Researcher: The target is a ParB/Sulfiredoxin domain-containing protein: MSITSAAVDLITLINGLKVPVGSLGMTRQSMPQIDDDKLDRFIDELAERQIDMSEETVNVSELRLMQAEINKHKIWALMRVLRSKKGLRPIIITRDDYVLDGSHRMVAKLNKGPRTKIKVIRINMNALALVRMINSDRHSFGVRYRSYSGKELDGEG

The starting binder is a nanobody: QVQLVESGGGVVQTGDSLMLSCTVSGHISSTTIVGWFRQTPRKQREFVAAISWEGATPIYGNSVKGRFTVSRDNAKNMVYLRMNSLKPEDTAVYFCAVRSNSSGYYSDPEVYDYWGQGTQVTVSS

Backbone model:
Amino acid sequence: MSITSAAVDLITLINGLKVPVGSLGMTRQSMPQIDDDKLDRFIDELAERQIDMSEETVNVSELRLMQAEINKHKIWALMRVLRSKKGLRPIIITRDDYVLDGSHRMVAKLNKGPRTKIKVIRINMNALALVRMINSDRHSFGVRYRSYSGKELDGEG
Amino acid sequence: QVQLVESGGGVVQTGDSLMLSCTVSGHISSTTIVGWFRQTPRKQREFVAAISWEGATPIYGNSVKGRFTVSRDNAKNMVYLRMNSLKPEDTAVYFCAVRSNSSGYYSDPEVYDYWGQGTQVTVSS
């Protein structure tokens, strides 16, 4: 009996997860992807270009999405993992509060409570300008892109 | 196998500048990050700044952004923290630390493996 009731409750909970209002409407294919082993390279490249960065604590409710696509089942799974983890990769945001990296982790944190504060790395550049700059020199930033079929869109490496 | 010694602390007045030094000795790799933290007796250690040993970049805590600058001189095995426009709330013991692990936030003290003993900075109003 409890398994059936729990399954219905889970489906209802997942469907009711809060997602920030609005987005920049960017597709998954247009979002730069920063692999775990490339994060320090990405940060170093921003600094080479004299772009200021800081680690801050912000209210998660202030953050906004770049990409339109959000998977609520992935968010629910992350909420279970994020309870106990330290050393997780940073959530990276823009000057104008858009999430560049860590969108699902951000939404998972939003759903833990109405006043949740999180640590972020803030890049002192607006989202659209930042993405344009990254796209113009993806190899220097060490980013890659996904295709609709899941094939990587990066050049030969 | 890494030793850290801070120096340059002291008593200054509001609005003054001060430069701290951190001498880093021992085994240092290309992925080494040196961080500056500060602590008052009643608070947890607060992240101030970090710089890569062989990369380009500092990261700053929000409370010091625009006022503090971290730099390094690898030939002297030194990392510096220049603190401008000092305020009474900057009063703390300042520590340098080294992290060998590239995971996690620069501001998480738990990812730093080696710590100095600290140097006191006191800013009078």

Modeller: All structures and binding effects here are a model's predictions, plausible but unmeasured.

Researcher: Numbering each chain sequentially, would you expect the binder mutation Y105M to loosen its hold?

Modeller: Yes, the predicted hold loosens. This CDR3 tyrosine rests against target E55, P90, K119 and V120 and hydrogen-bonds to the backbone of I91 and K119. Methionine lacks both ring and hydroxyl, which probably matters, though its own placement is uncertain.

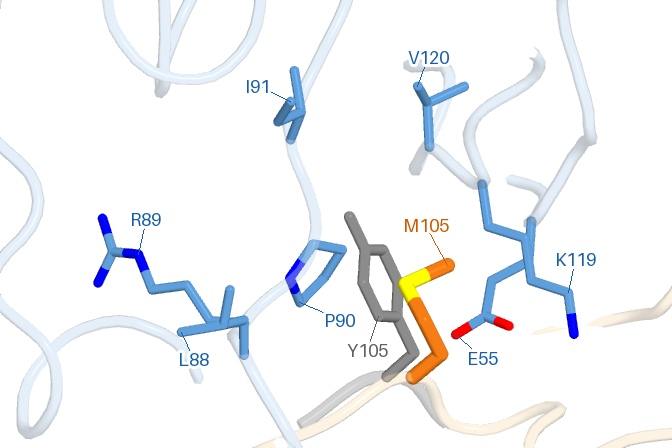
Y105M, old side chain gray and new orange, with target residues including E55, P90 and K119 in blue. Here and below, any dashes link polar atoms that lie close in one sampled model; the text counts only contacts that most of the models share.

Researcher: Where does Y105E stand relative to the incumbent, our best design so far?

Modeller: Behind it in predicted binding. No reliable pose emerges, but glutamate would give up the ring's packing and could be repelled by target E55.

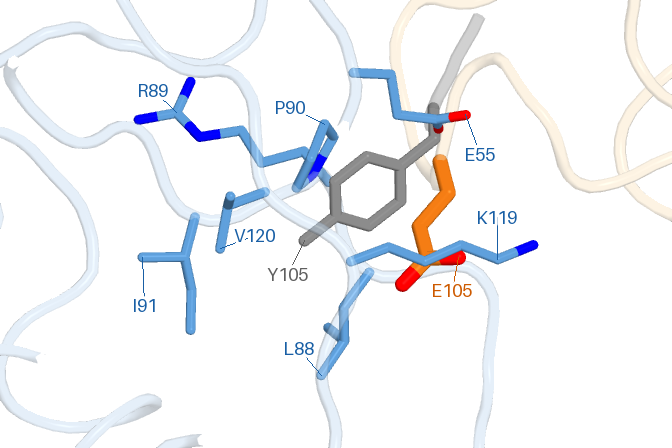
Y105E with target E55, P90 and K119.

Researcher: Does T57V/Y105W hurt binding?

Modeller: Yes, it is predicted to. Binder T57, in CDR2, lies against target A47, and valine keeps its size without the hydroxyl. Tryptophan may be too bulky for the tyrosine's site. The new contacts are unresolved, and neither mutation can be blamed alone.

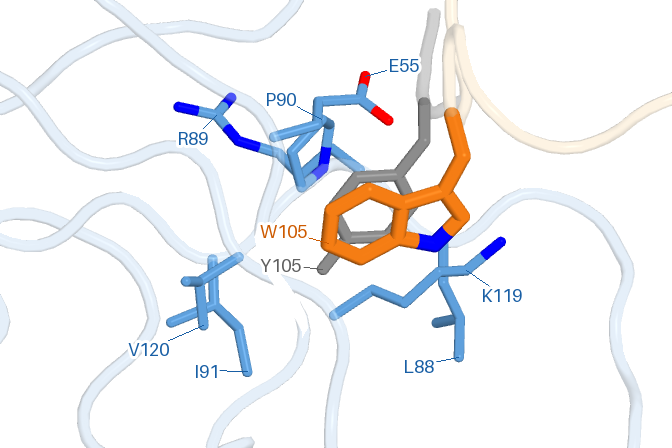
Y105W with target P90, I91 and V120.

Researcher: I'm deciding whether to order S102V. Does it bind better or worse than the incumbent?

Modeller: Worse; computed binding drops. This CDR3 serine only grazes target D40. A branched, nonpolar valine may suit that acidic neighbour poorly, but there is no dependable pose to confirm it.

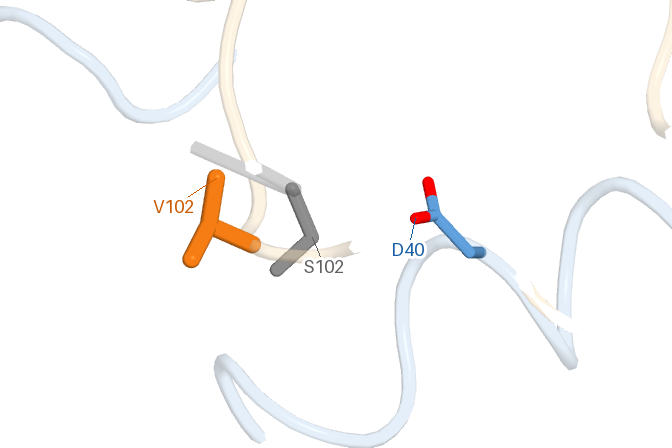
S102V with target D40.

Researcher: Briefly: Y105I and binding?

Modeller: It impairs predicted binding and leaves the docking uncertain. Isoleucine is hydrophobic, but presumably cannot reproduce tyrosine's flat packing surface, and its side chain makes no hydrogen bonds.

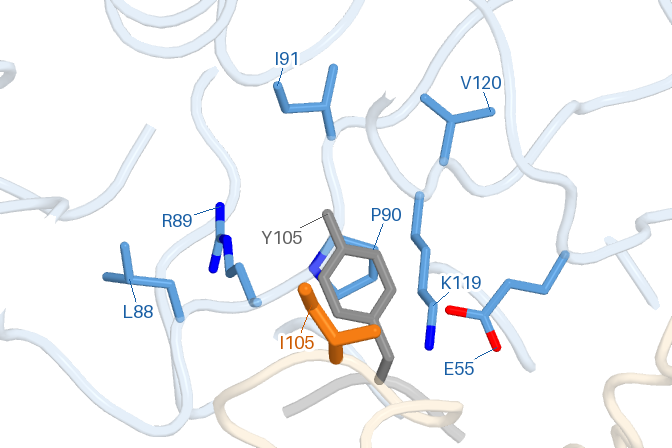
Y105I with target P90, I91 and K119.

Researcher: Say what G55A/Y105F does to the interaction.

Modeller: It loosens the modelled interaction, with no clear pose. Phenylalanine keeps the ring but drops the hydroxyl, while alanine adds a methyl where CDR2 brushes target D44. Either could be responsible.

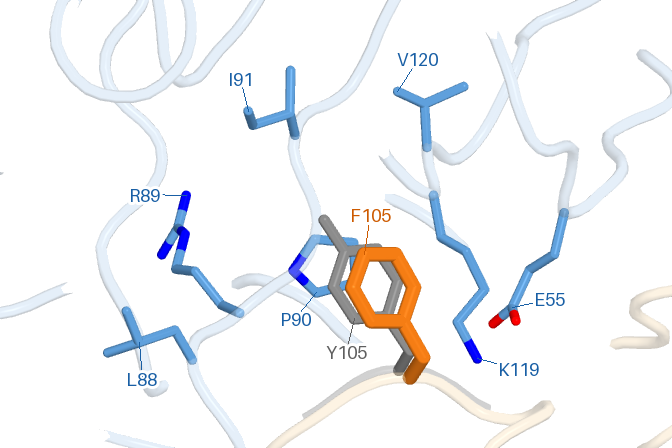
Y105F with target I91, K119 and V120.

Researcher: Would you expect S102D/Y106H to loosen the hold?

Modeller: Yes, a looser hold is expected, so the starting design remains the incumbent. Binder Y106 lies against target E55 and I121, its backbone bonding to E55. Histidine offers less surface, and aspartate may repel target D40, but the new arrangement is undetermined.

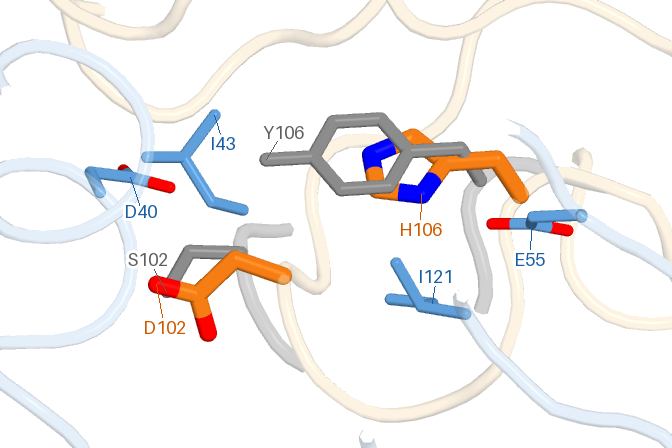
S102D/Y106H with target D40, I43, E55 and I121.

Researcher: Where does S52R stand against the incumbent?

Modeller: Far ahead in predicted binding, and it becomes the incumbent. The CDR2 serine hardly reaches target D44, whereas the long, positive arginine forms a salt bridge with it and leans on A47 in the same helix.

The binder shifts: its T31 meets target D44, and its T57 and S102 hydrogen-bond to target D52 and D40 respectively. Binder A56, Y60 and N62 each lose a contact.

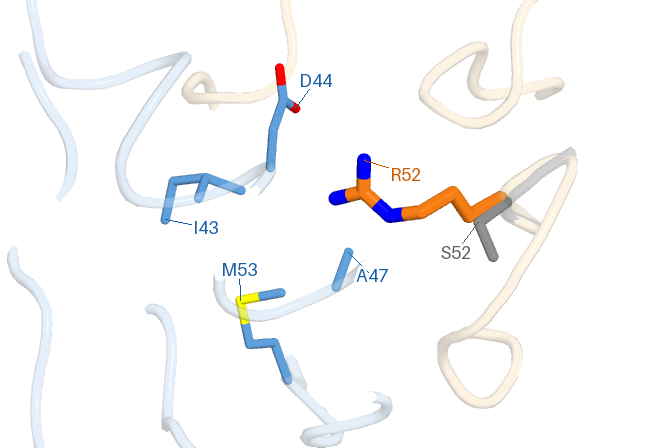
S52R with target I43, D44, A47 and M53, the old binder overlaid on the new pose.

Researcher: Does adding P58K hurt binding?

Modeller: No, it helps in the prediction and is carried forward. The CDR2 proline has no lasting contact, and lysine only skims target M53, so the benefit may come from freeing the backbone.

The pose moves again. Binder A56 gains a backbone hydrogen bond to target D44 and contact with E48, while binder T57 settles against target I43. Binder T31 leaves D44, and R52 loses both its salt bridge and its A47 contact.

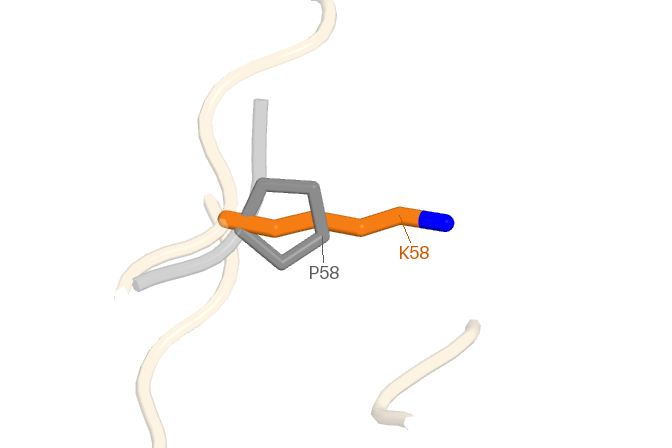
P58K, with the old binder overlaid on the new pose.

Researcher: I'm considering ordering S103R/V111E. Better or worse than the incumbent?

Modeller: Better; predicted binding improves, and both mutations stay. In CDR3, S103 lightly touches the target loop from G87 to P90, and V111 grazes G87. Neither replacement makes a persistent contact. Binder R52 now rests on target D40, but the contacts don't clearly explain the gain or separate the two mutations.

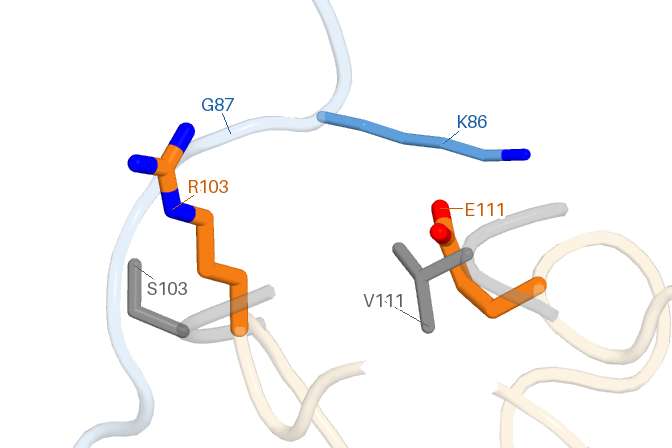
S103R/V111E with target K86 and G87.

Researcher: Briefly: A56E/S107D and binding?

Modeller: It greatly impairs predicted binding. Binder E56 keeps alanine's contacts, though on an acidic helix. In CDR3, S107's side chain hydrogen-bonds to target E55 and K119. Aspartate trades those bonds for a salt bridge to K119 and puts negative charge beside E55. Repulsion is plausible, but neither mutation is isolated. Binder N62 also loses its backbone bond to E55.

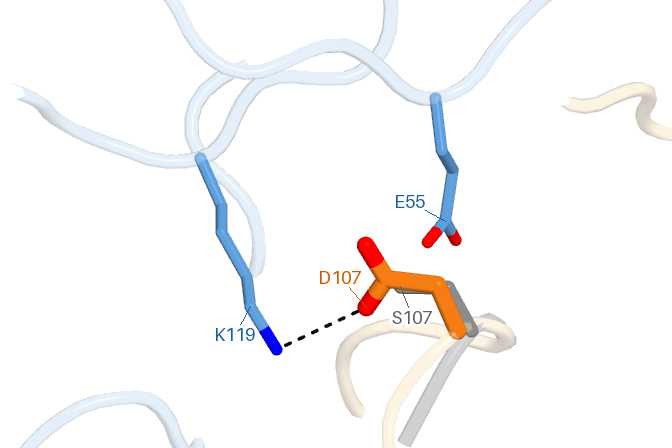
S107D with target E55 and K119.

Researcher: Say what T31I does to the interaction.

Modeller: Nothing notable; the predicted interaction holds, and the incumbent stays. Neither residue at this CDR1 position consistently reaches the target. Binder N62's backbone bond to target E55 disappears here too, suggesting that losing it costs little.

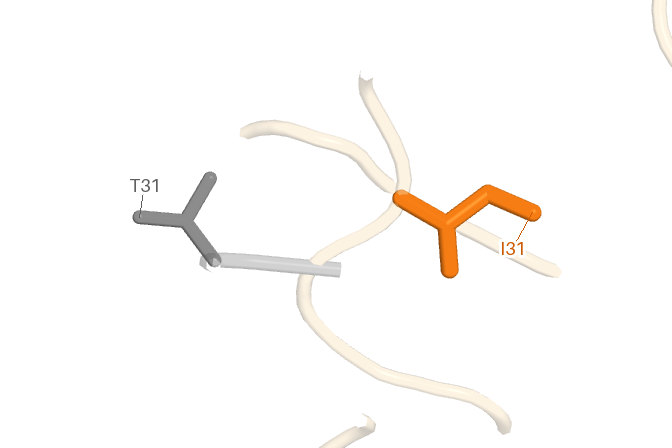
T31I, with the old binder overlaid on the new pose.

Researcher: Would you expect S107Q to loosen the hold?

Modeller: Yes, the computed hold loosens. Glutamine keeps the hydrogen bonds to target E55 but only presses against K119, losing that bond. Although binder Y106 gains contact with E55, a short hydroxyl seems better suited to linking these opposite charges.

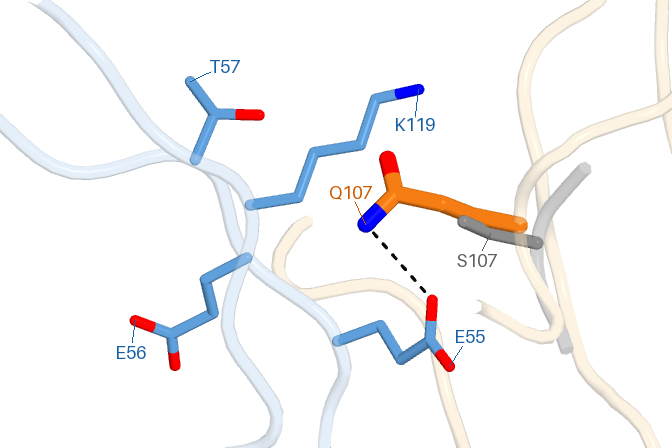
S107Q with target E55, E56 and K119.

Researcher: Where does D113A stand relative to the incumbent?

Modeller: Level in predicted binding, so it isn't kept. Neither residue at this CDR3 position engages the target steadily. Binder R52 moves from target D40 back to a salt bridge with D44, without evident benefit.

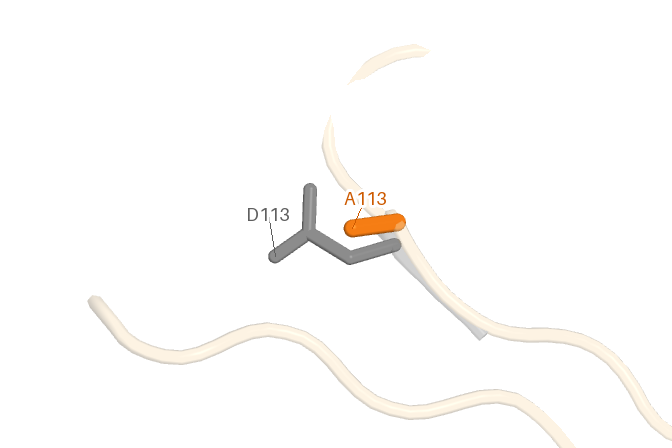
D113A in the binder.

Researcher: Does R52H/S107D hurt binding?

Modeller: Yes, predicted binding falls sharply, and no trustworthy pose remains. Histidine is shorter and mostly neutral where arginine meets target D40, and aspartate again replaces the serine linking target E55 and K119. Both designs containing S107D fare badly, which casts suspicion on it without isolating it.

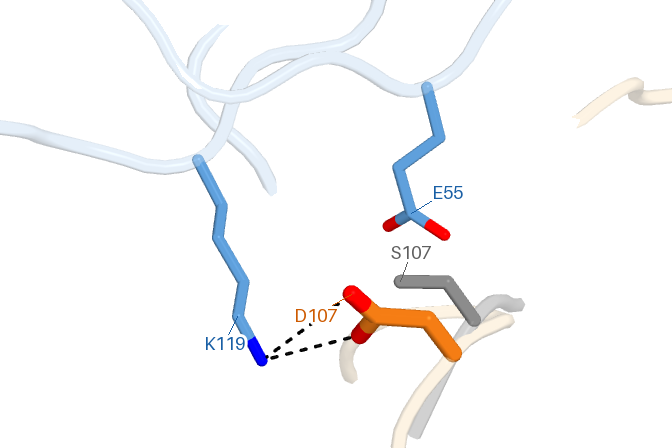
S107D with target E55 and K119.

Researcher: Which design is best overall?

Modeller: S52R/P58K/S103R/V111E, with a confidently modelled interface and far better predicted binding than the start: QVQLVESGGGVVQTGDSLMLSCTVSGHISSTTIVGWFRQTPRKQREFVAAIRWEGATKIYGNSVKGRFTVSRDNAKNMVYLRMNSLKPEDTAVYFCAVRSNSRGYYSDPEEYDYWGQGTQVTVSS

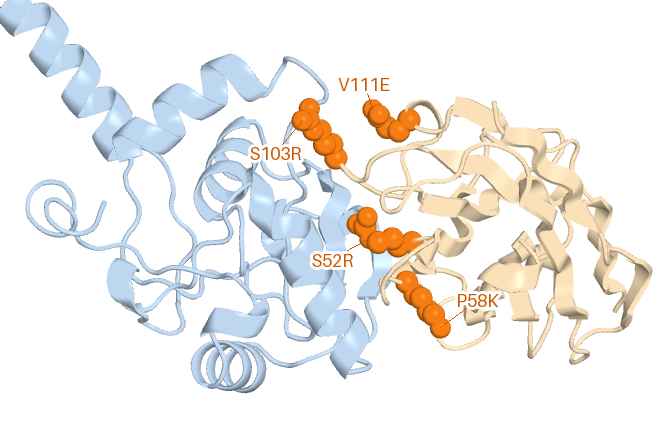
The final complex, target pale blue and binder pale orange, with mutated side chains as orange spheres.

Researcher: What does this target want from a binder?

Modeller: In CDR3, the predictions favor tyrosine at 105, for ring packing and hydrogen bonds to the target backbone, and a small serine at 107 between target E55 and K119. Binder Y106 covers target I121, binder D108 pairs with K119, and a serine at 102 bonds to target D40.

Binder I59, Y60, N62 and K65 line the target strand from M53 to E56, though alternatives there are untested.

Facing the acidic helix, the predictions favor arginine at 52, even though its salt bridge comes and goes, with binder A56 and T57 bonding to target D44. They also prefer lysine to proline at 58, and R103 with E111, perhaps for indirect reasons.

They argue against replacing Y105, against valine at 102 and glutamine at 107 and, more tentatively, against adding acidic side chains beside target E55 or the acidic helix.